Client: How does a small protein grip a site that mixes acidic side chains, exposed backbone and a few greasy patches, when every polar group it covers must give up water? The target is a bacterial PqqD family protein, and the binder is a 94-residue minibinder.

The target sequence: MTTGTKIYEGGRGLGGAQVTVDGQPLDPRFDVRTFSPMGFEWTYEGDAPRQLALALLCDHLGDPARALALTEDFMRRVVAELDNAWMLTSEEIEAALPR

The starting binder: GILEIDERIKIVEELLKKYAGDFIVLLIKKDIDEDIENQSALAYYQIGKYLVVTEFQPGNEIEINIIDDNKKAKKMKELLKKVKEEYDKRVKEQ

The two are predicted to dock like this:
Amino acid sequence: MTTGTKIYEGGRGLGGAQVTVDGQPLDPRFDVRTFSPMGFEWTYEGDAPRQLALALLCDHLGDPARALALTEDFMRRVVAELDNAWMLTSEEIEAALPR
Amino acid sequence: GILEIDERIKIVEELLKKYAGDFIVLLIKKDIDEDIENQSALAYYQIGKYLVVTEFQPGNEIEINIIDDNKKAKKMKELLKKVKEEYDKRVKEQ
């Protein structure tokens, strides 16, 4: 998809948590900040959930500084509330950002 | 002081068995940094019907959480809170 809508999906398998954007592995963006070198988690508040929030926001916004500023709130409000298998659209991420 | 990651894992597993019950280790991911204060891990345990994750964060900090959809896990959450409290006491005494 190149039209501005992206699909982010997460699930847990034998090797642990896996997250994709439009079918491709989501970059954890350790270059921006490493909250958890073990990668992504969700459904609770913690460092691995912060890593997922940062990665989602970096990919959606394309602005690492803004993504960092929003990470904690997005982790608490969105990532910590995700089910074991989840899907978010770029529109849902945008709608969850502060006004 | 700050403990090496394997010692921190051992302490949590002892406390889980003592307060939360027998468990199966499903997966442990470690970041073994040469500086022990930077070491971290994610450990996944099956305790009864609950899937539990422990984040071993840099320093001696941990987070213990249930990650399945069991919203009615009040008793297990209380037992895991006890595990965290006892872990915090033990590492503070180091």

Consultant: It has to replace that water with suitable partners while covering the nonpolar surface. Here the binder's strands and loops face the target's loops and helix ends. All structures and binding effects are computed estimates, untested by experiment.

Client: What happens with L42Q/N65A/D68T in the binder?

Consultant: On its strands, L42 rests against target M38 and N65 against target Y44, while loop residue D68 grazes target N84. This mutant is predicted to bind better and becomes the running best. Q42 and A65 keep those partners, and T68 has no steady contact. Removing an amide beside an aromatic ring, or a charge near an acidic site, may help, but the mutations cannot be credited separately.

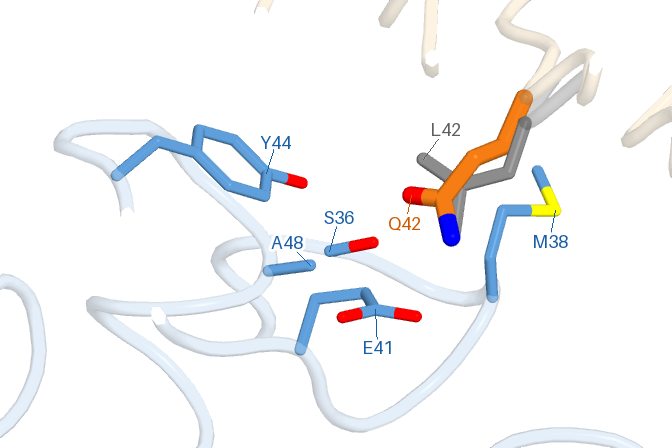
L42Q near target M38 and A48, with the old side chain gray, the new one orange and target residues blue. Here and below, any dashes link polar atoms that lie close in one sampled model; a bond that most other predictions lack is treated as absent in the text.

Client: And E55H/Q57N/N70L?

Consultant: Binder E55, on the third strand, hydrogen-bonds to target Y44 and the backbone of D47 and A48, and lies against G46, despite D47's nearby negative charge. In the loops, Q57 touches target D47 and N70 brushes T43. Predicted binding is far worse, with no reliable placement of the binder. Losing E55's hydrogen bonds is a plausible cause, though two other mutations accompany it.

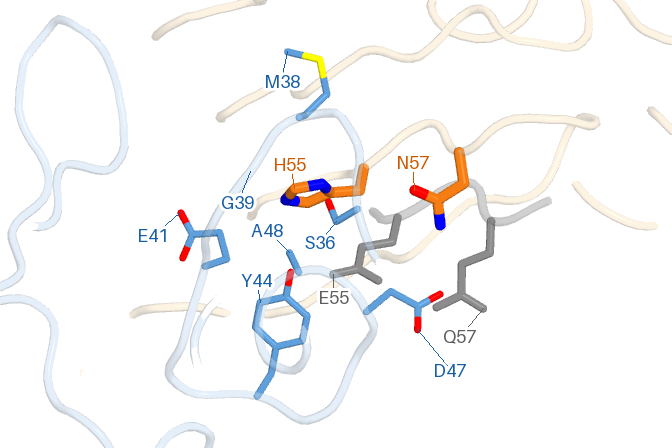
E55H and Q57N with target Y44, D47 and A48.

Client: What about N70Q/K71T?

Consultant: These loop residues only skim the target, N70 at T43 and K71 at E81. The pair is predicted to bind worse, so it is dropped. Q70 still skims T43, while T71 has no lasting contact. Perhaps the lysine offered some attraction to E81, but such faint contacts explain little.

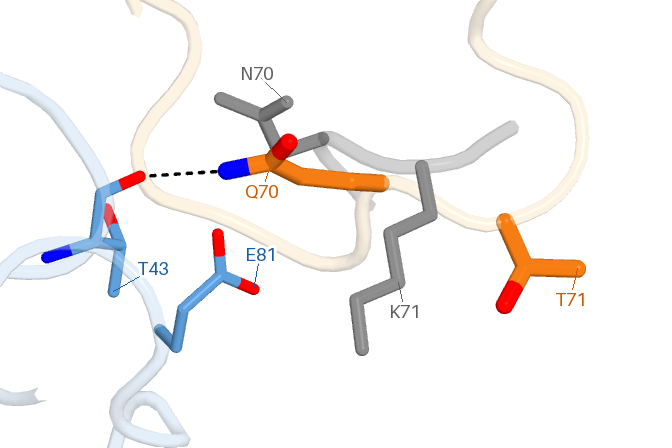
N70Q and K71T beside target T43 and E81.

Client: How does I67N/K71H fare?

Consultant: Binder I67 sits in a loop against target R12 and Y44, and K71 is at the edge of E81. The mutant is predicted to bind far worse, and no dependable complex emerges. Isoleucine can cover an aromatic ring and arginine's hydrocarbon stem, which a small polar asparagine probably does poorly. K71H may contribute too.

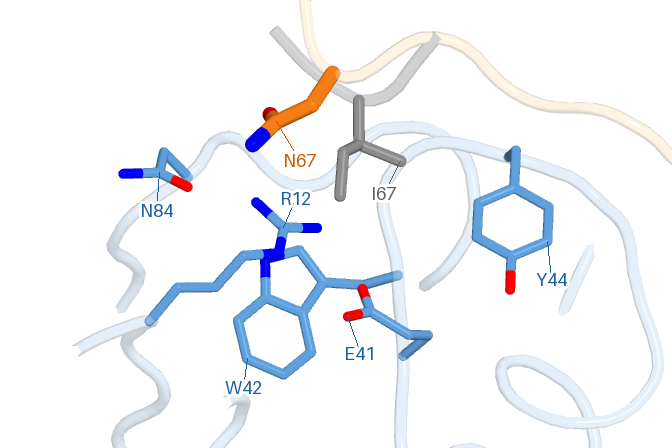
I67N near target R12 and Y44, with the mutant overlaid on the earlier pose.

Client: Suppose I67N comes as part of K30Y/D31K/I67N?

Consultant: Besides I67's contacts, this involves the first strand, where K30 grazes target M38 and D31 leans on P37. Binding is again predicted to be far worse, and the binder's position is uncertain. The shared I67N is a natural suspect, although neither mutant tests it alone.

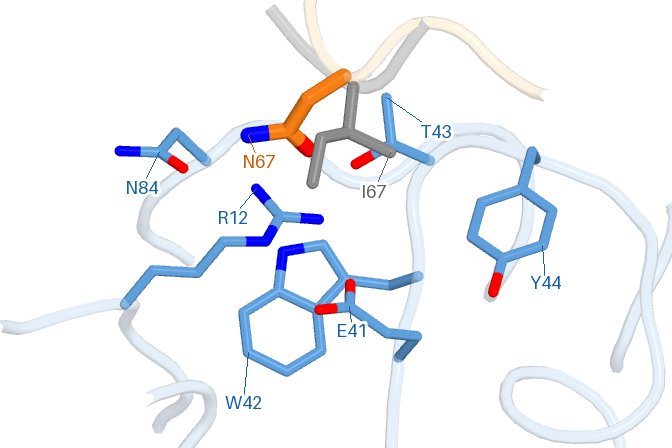
I67N among target R12, T43 and Y44, with the mutant superimposed on the earlier pose.

Client: What does D31N do by itself?

Consultant: Binder D31 holds a carboxylate against target P37. The mutant is predicted to bind better, and N31 joins the running best. It touches the same proline with nearly the same shape. A neutral amide probably costs less to pull from water against that ring, and it removes a negative charge near an acidic surface.

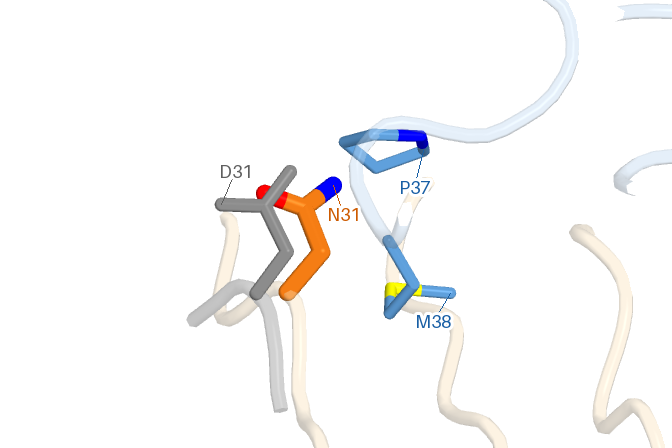
D31N next to target P37 and M38.

Client: And D6E/K82I?

Consultant: D6 is in the binder's first helix and K82 in its second, neither in steady contact with the target. Better binding is predicted, so both mutations are carried forward. The new residues make no steady contact either, leaving the gain unexplained by the interface.

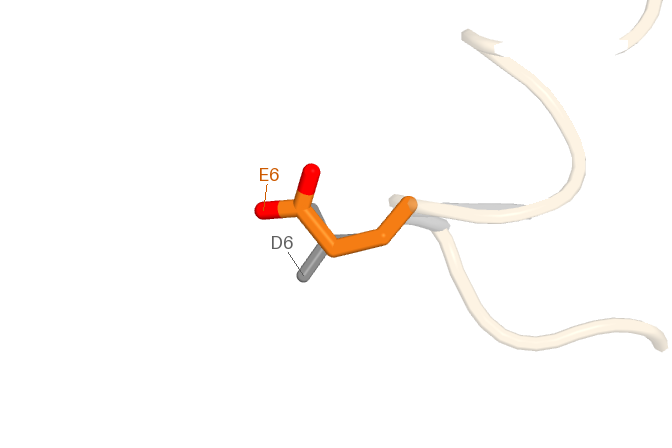
D6E, with no target residue close enough to show.

Client: What comes of Y44K/E63R?

Consultant: The binder's own Y44, on the second strand, lies against target E41 and hydrogen-bonds to it. E63, on the fourth, brushes target Y44 and E45. This mutant is predicted to bind far worse. K44 forms a salt bridge with E41, but R63 approaches the like-charged target R50. Binder K29 loses M38 and N31 loses P37, although D33 reaches P37 and Q57 trades packing on D47 for a hydrogen bond. The salt bridge apparently cannot offset the lost ring, the repulsion or both.

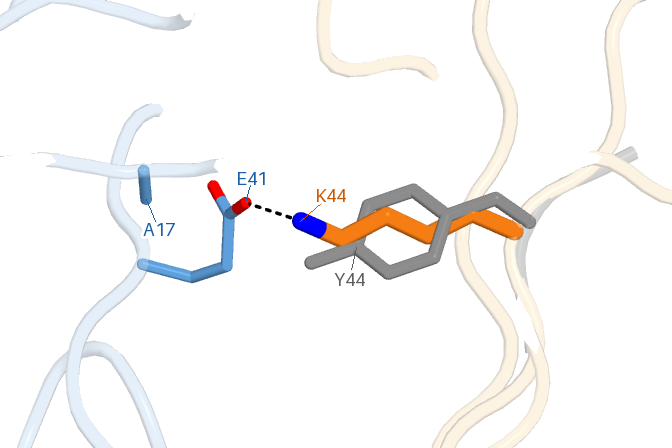
Y44K with target A17 and E41.

Client: How about E55Y/Q57N?

Consultant: Binder E55 bonds to target Y44 and the backbone of D47 and A48, while Q57 rests on D47. The prediction is for far worse binding, without a trustworthy pose. Tyrosine is bulky and probably cannot reproduce a carboxylate's hydrogen bonds, though Q57N again clouds the attribution.

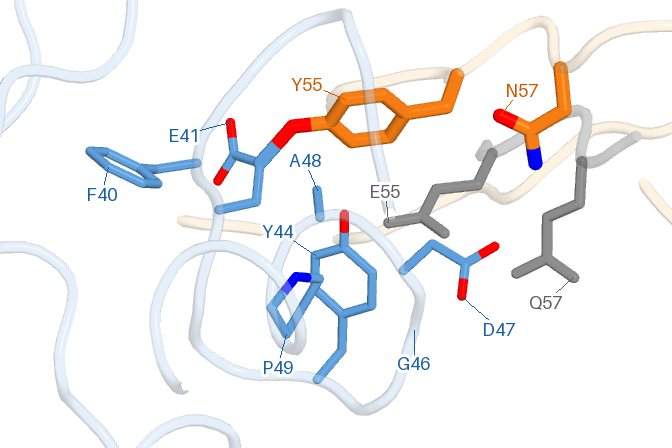
E55Y and Q57N near target Y44, G46, D47 and A48.

Client: What if the mutations are Q42L/N70K?

Consultant: In the running best, Q42 lies on target M38 and N70 now rests on T43. The mutant is predicted to bind better, and both mutations stay. The restored leucine touches A48 as well as M38, while K70 keeps T43 and hydrogen-bonds to the backbone of A80. Binder S40, E63 and T68 also settle against target M38, Y44 and N84, respectively. Wider nonpolar contact and lysine's longer reach could each contribute.

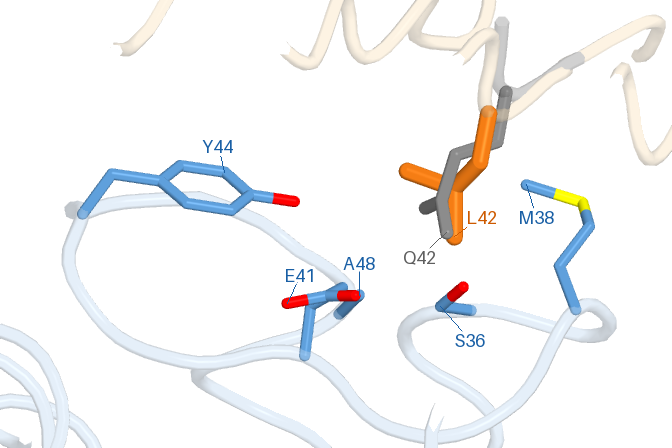
Q42L beside target M38 and A48.

Client: Does E4K matter?

Consultant: E4 is in a binder loop with no steady target contact. Predicted binding is about the same, so the running best keeps E4. The lysine finds no partner either, suggesting that charge here counts for little.

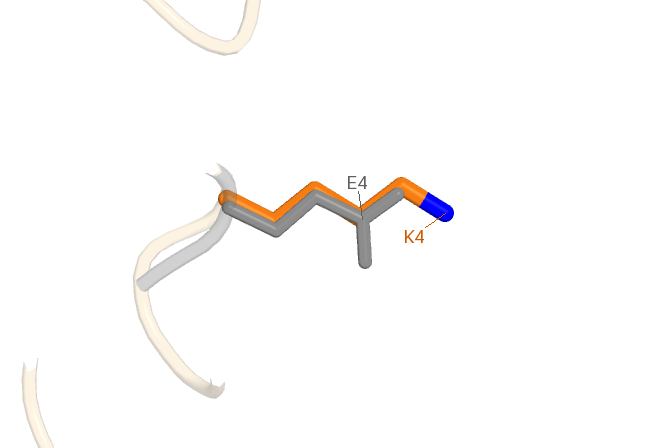
E4K, with no target residue near enough to draw.

Client: And E55K/E63K/K70R?

Consultant: Binder E55 has its bonds around target Y44, D47 and A48, E63 lies on target Y44, and K70 spans T43 and A80. The combination is predicted to bind far worse and yields no convincing pose. Lysine might seem suited to nearby D47, but it cannot accept hydrogen bonds as glutamate does. That is a likely reason, with the other mutations unresolved.

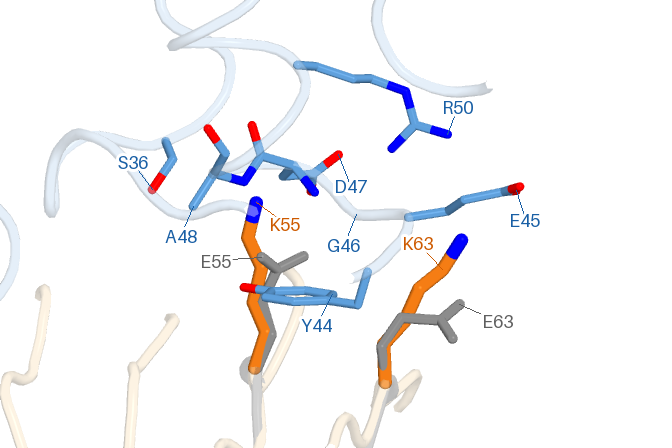
E55K and E63K near target Y44, D47 and R50, with the mutant placed on the earlier pose.

Client: What about K30R/E55R?

Consultant: Binder K30 only grazes target M38, whereas E55 is tied to target Y44 and the D47 and A48 backbone. Far worse binding is predicted. R30 still grazes M38. R55 instead forms a salt bridge with E41, touches A48 and bonds to the backbone of M38 and F40. Binder K29, N31 and Y44 find new partners in G15, M38 and R12, but K29 and L42 leave M38, and N31 leaves P37. The new contacts seem a poor exchange for the original arrangement.

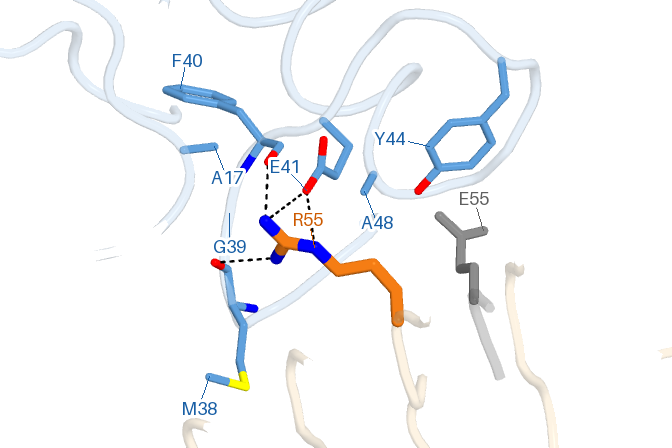
E55R with target M38, F40, E41 and A48.

Client: What does E55L do alone?

Consultant: It replaces the acid that bonds to target Y44 and the backbone beside D47's charge. The mutant is predicted to bind far worse, with no well-defined placement. This isolates position 55. D47 and A48 begin a helix, where backbone NH groups typically lack partners. Leucine cannot satisfy them, so those bonds probably outweigh any repulsion from D47.

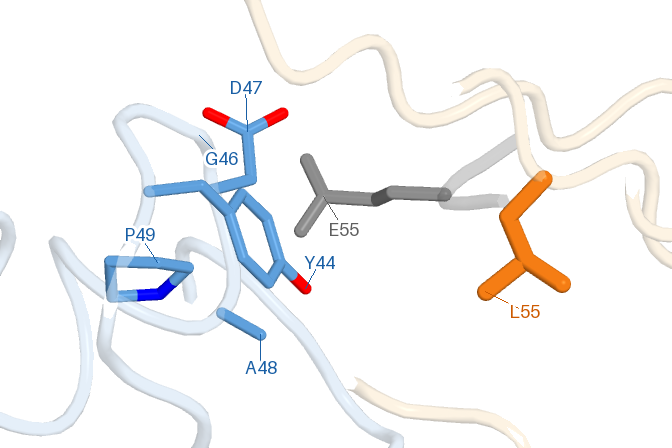
E55L facing target Y44, G46, D47 and A48.

Client: And S40Q/E55D?

Consultant: S40, on the binder's second strand, touches target M38, and E55 holds the helix start and target Y44. Predicted binding is essentially unchanged, and the running best stands. D55 keeps bonds to target Y44 and the A48 backbone, while Q57 takes over bonding to the D47 backbone. Q40 touches P37 and M38 and bonds to the F35 backbone, and L42 gains E41. A shorter carboxylate appears workable, though Q40 could be masking a cost.

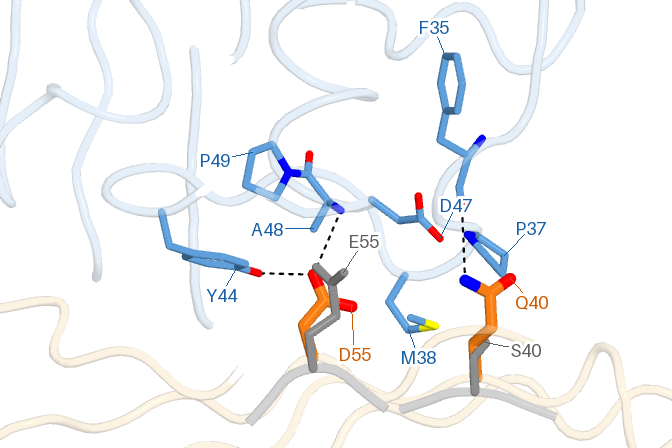
E55D and S40Q with target F35, M38, Y44 and A48.

Client: How does E55I/I67Y/K70R turn out?

Consultant: Beyond E55's network, binder I67 now rests on target R12 and T43 and bonds to R12 through its own backbone, while K70 reaches T43 and A80. The mutant is predicted to bind far worse, and the pose shifts. I55 moves to M38 and E41, Y67 bonds to E41 and N84, and R70 forms a salt bridge with E81. Binder Y44 loses its bond to E41, N31 leaves P37 and L42 leaves A48. Losing the carboxylate may let the binder slide, although the larger residues could also push it.

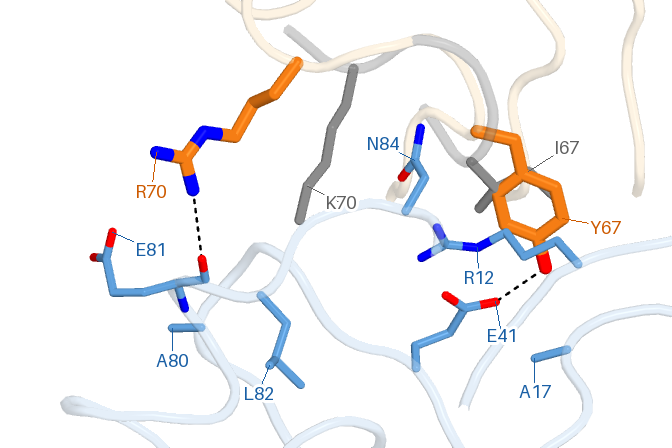
I67Y and K70R near target R12, E41, E81 and N84, with the old binder laid onto the new pose.

Client: What about E61K?

Consultant: E61 lies in a binder loop without a steady target partner. The mutant is predicted to bind about as well and is not kept. K61 has no lasting contact either, which probably explains the indifference.

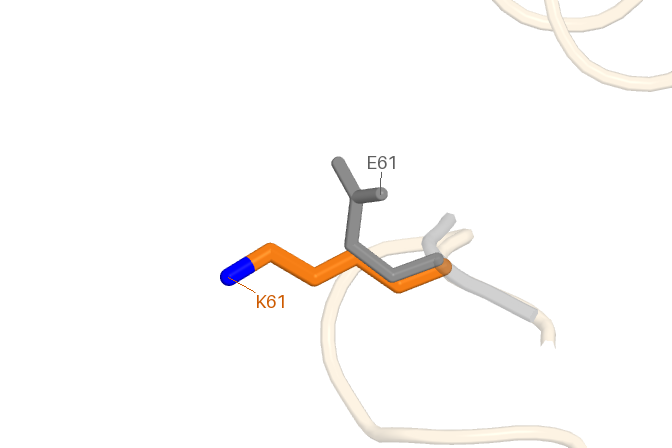
E61K, with no target residue within drawing range.

Client: Which design is best overall?

Consultant: The one reached with Q42L/N70K. It differs from the start by D6E/D31N/N65A/D68T/N70K/K82I, with L42 restored. It is predicted to bind far better than the start, and its modeled interface is confident.

Its sequence: GILEIEERIKIVEELLKKYAGDFIVLLIKKNIDEDIENQSALAYYQIGKYLVVTEFQPGNEIEIAIITDKKKAKKMKELLKIVKEEYDKRVKEQ

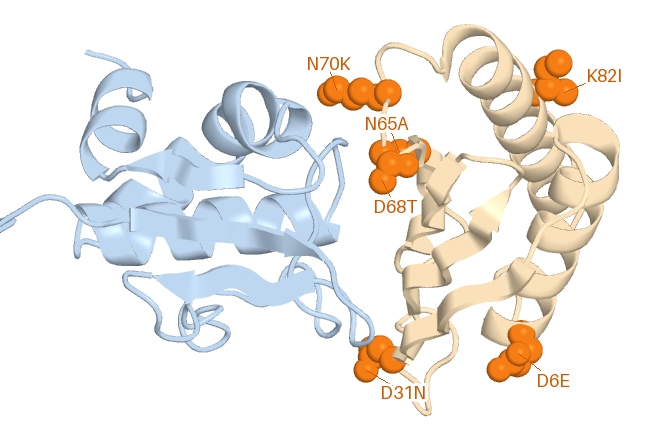
The final complex, with the target pale blue, the binder pale orange and side chains that differ from the start as orange spheres.

Client: So what does this target want from a binder?

Consultant: Most clearly, the predictions favor a carboxylate at binder position 55, bonding to target Y44 and the backbone at the helix start. Glutamate serves, as does aspartate alongside Q40. Every mutant with another residue there is predicted to bind far worse.

At the target's P37 and M38, they favor neutral asparagine over aspartate at position 31, with K29, S40 and nonpolar L42 covering the methionine. Binder V53, E63 and small A65 surround target Y44, and binder Y44 bonds to E41. In the loop, they favor hydrophobic I67 against R12 and T43, with K70 reaching the A80 backbone. Apart from E55L and D31N, the evidence for these positions comes from combined mutations.

The predictions argue against asparagine at 67, and against adding positive charge simply because the site is acidic. New salt bridges to E41 or E81 do not rescue mutants that lose the original hydrogen bonds and packing.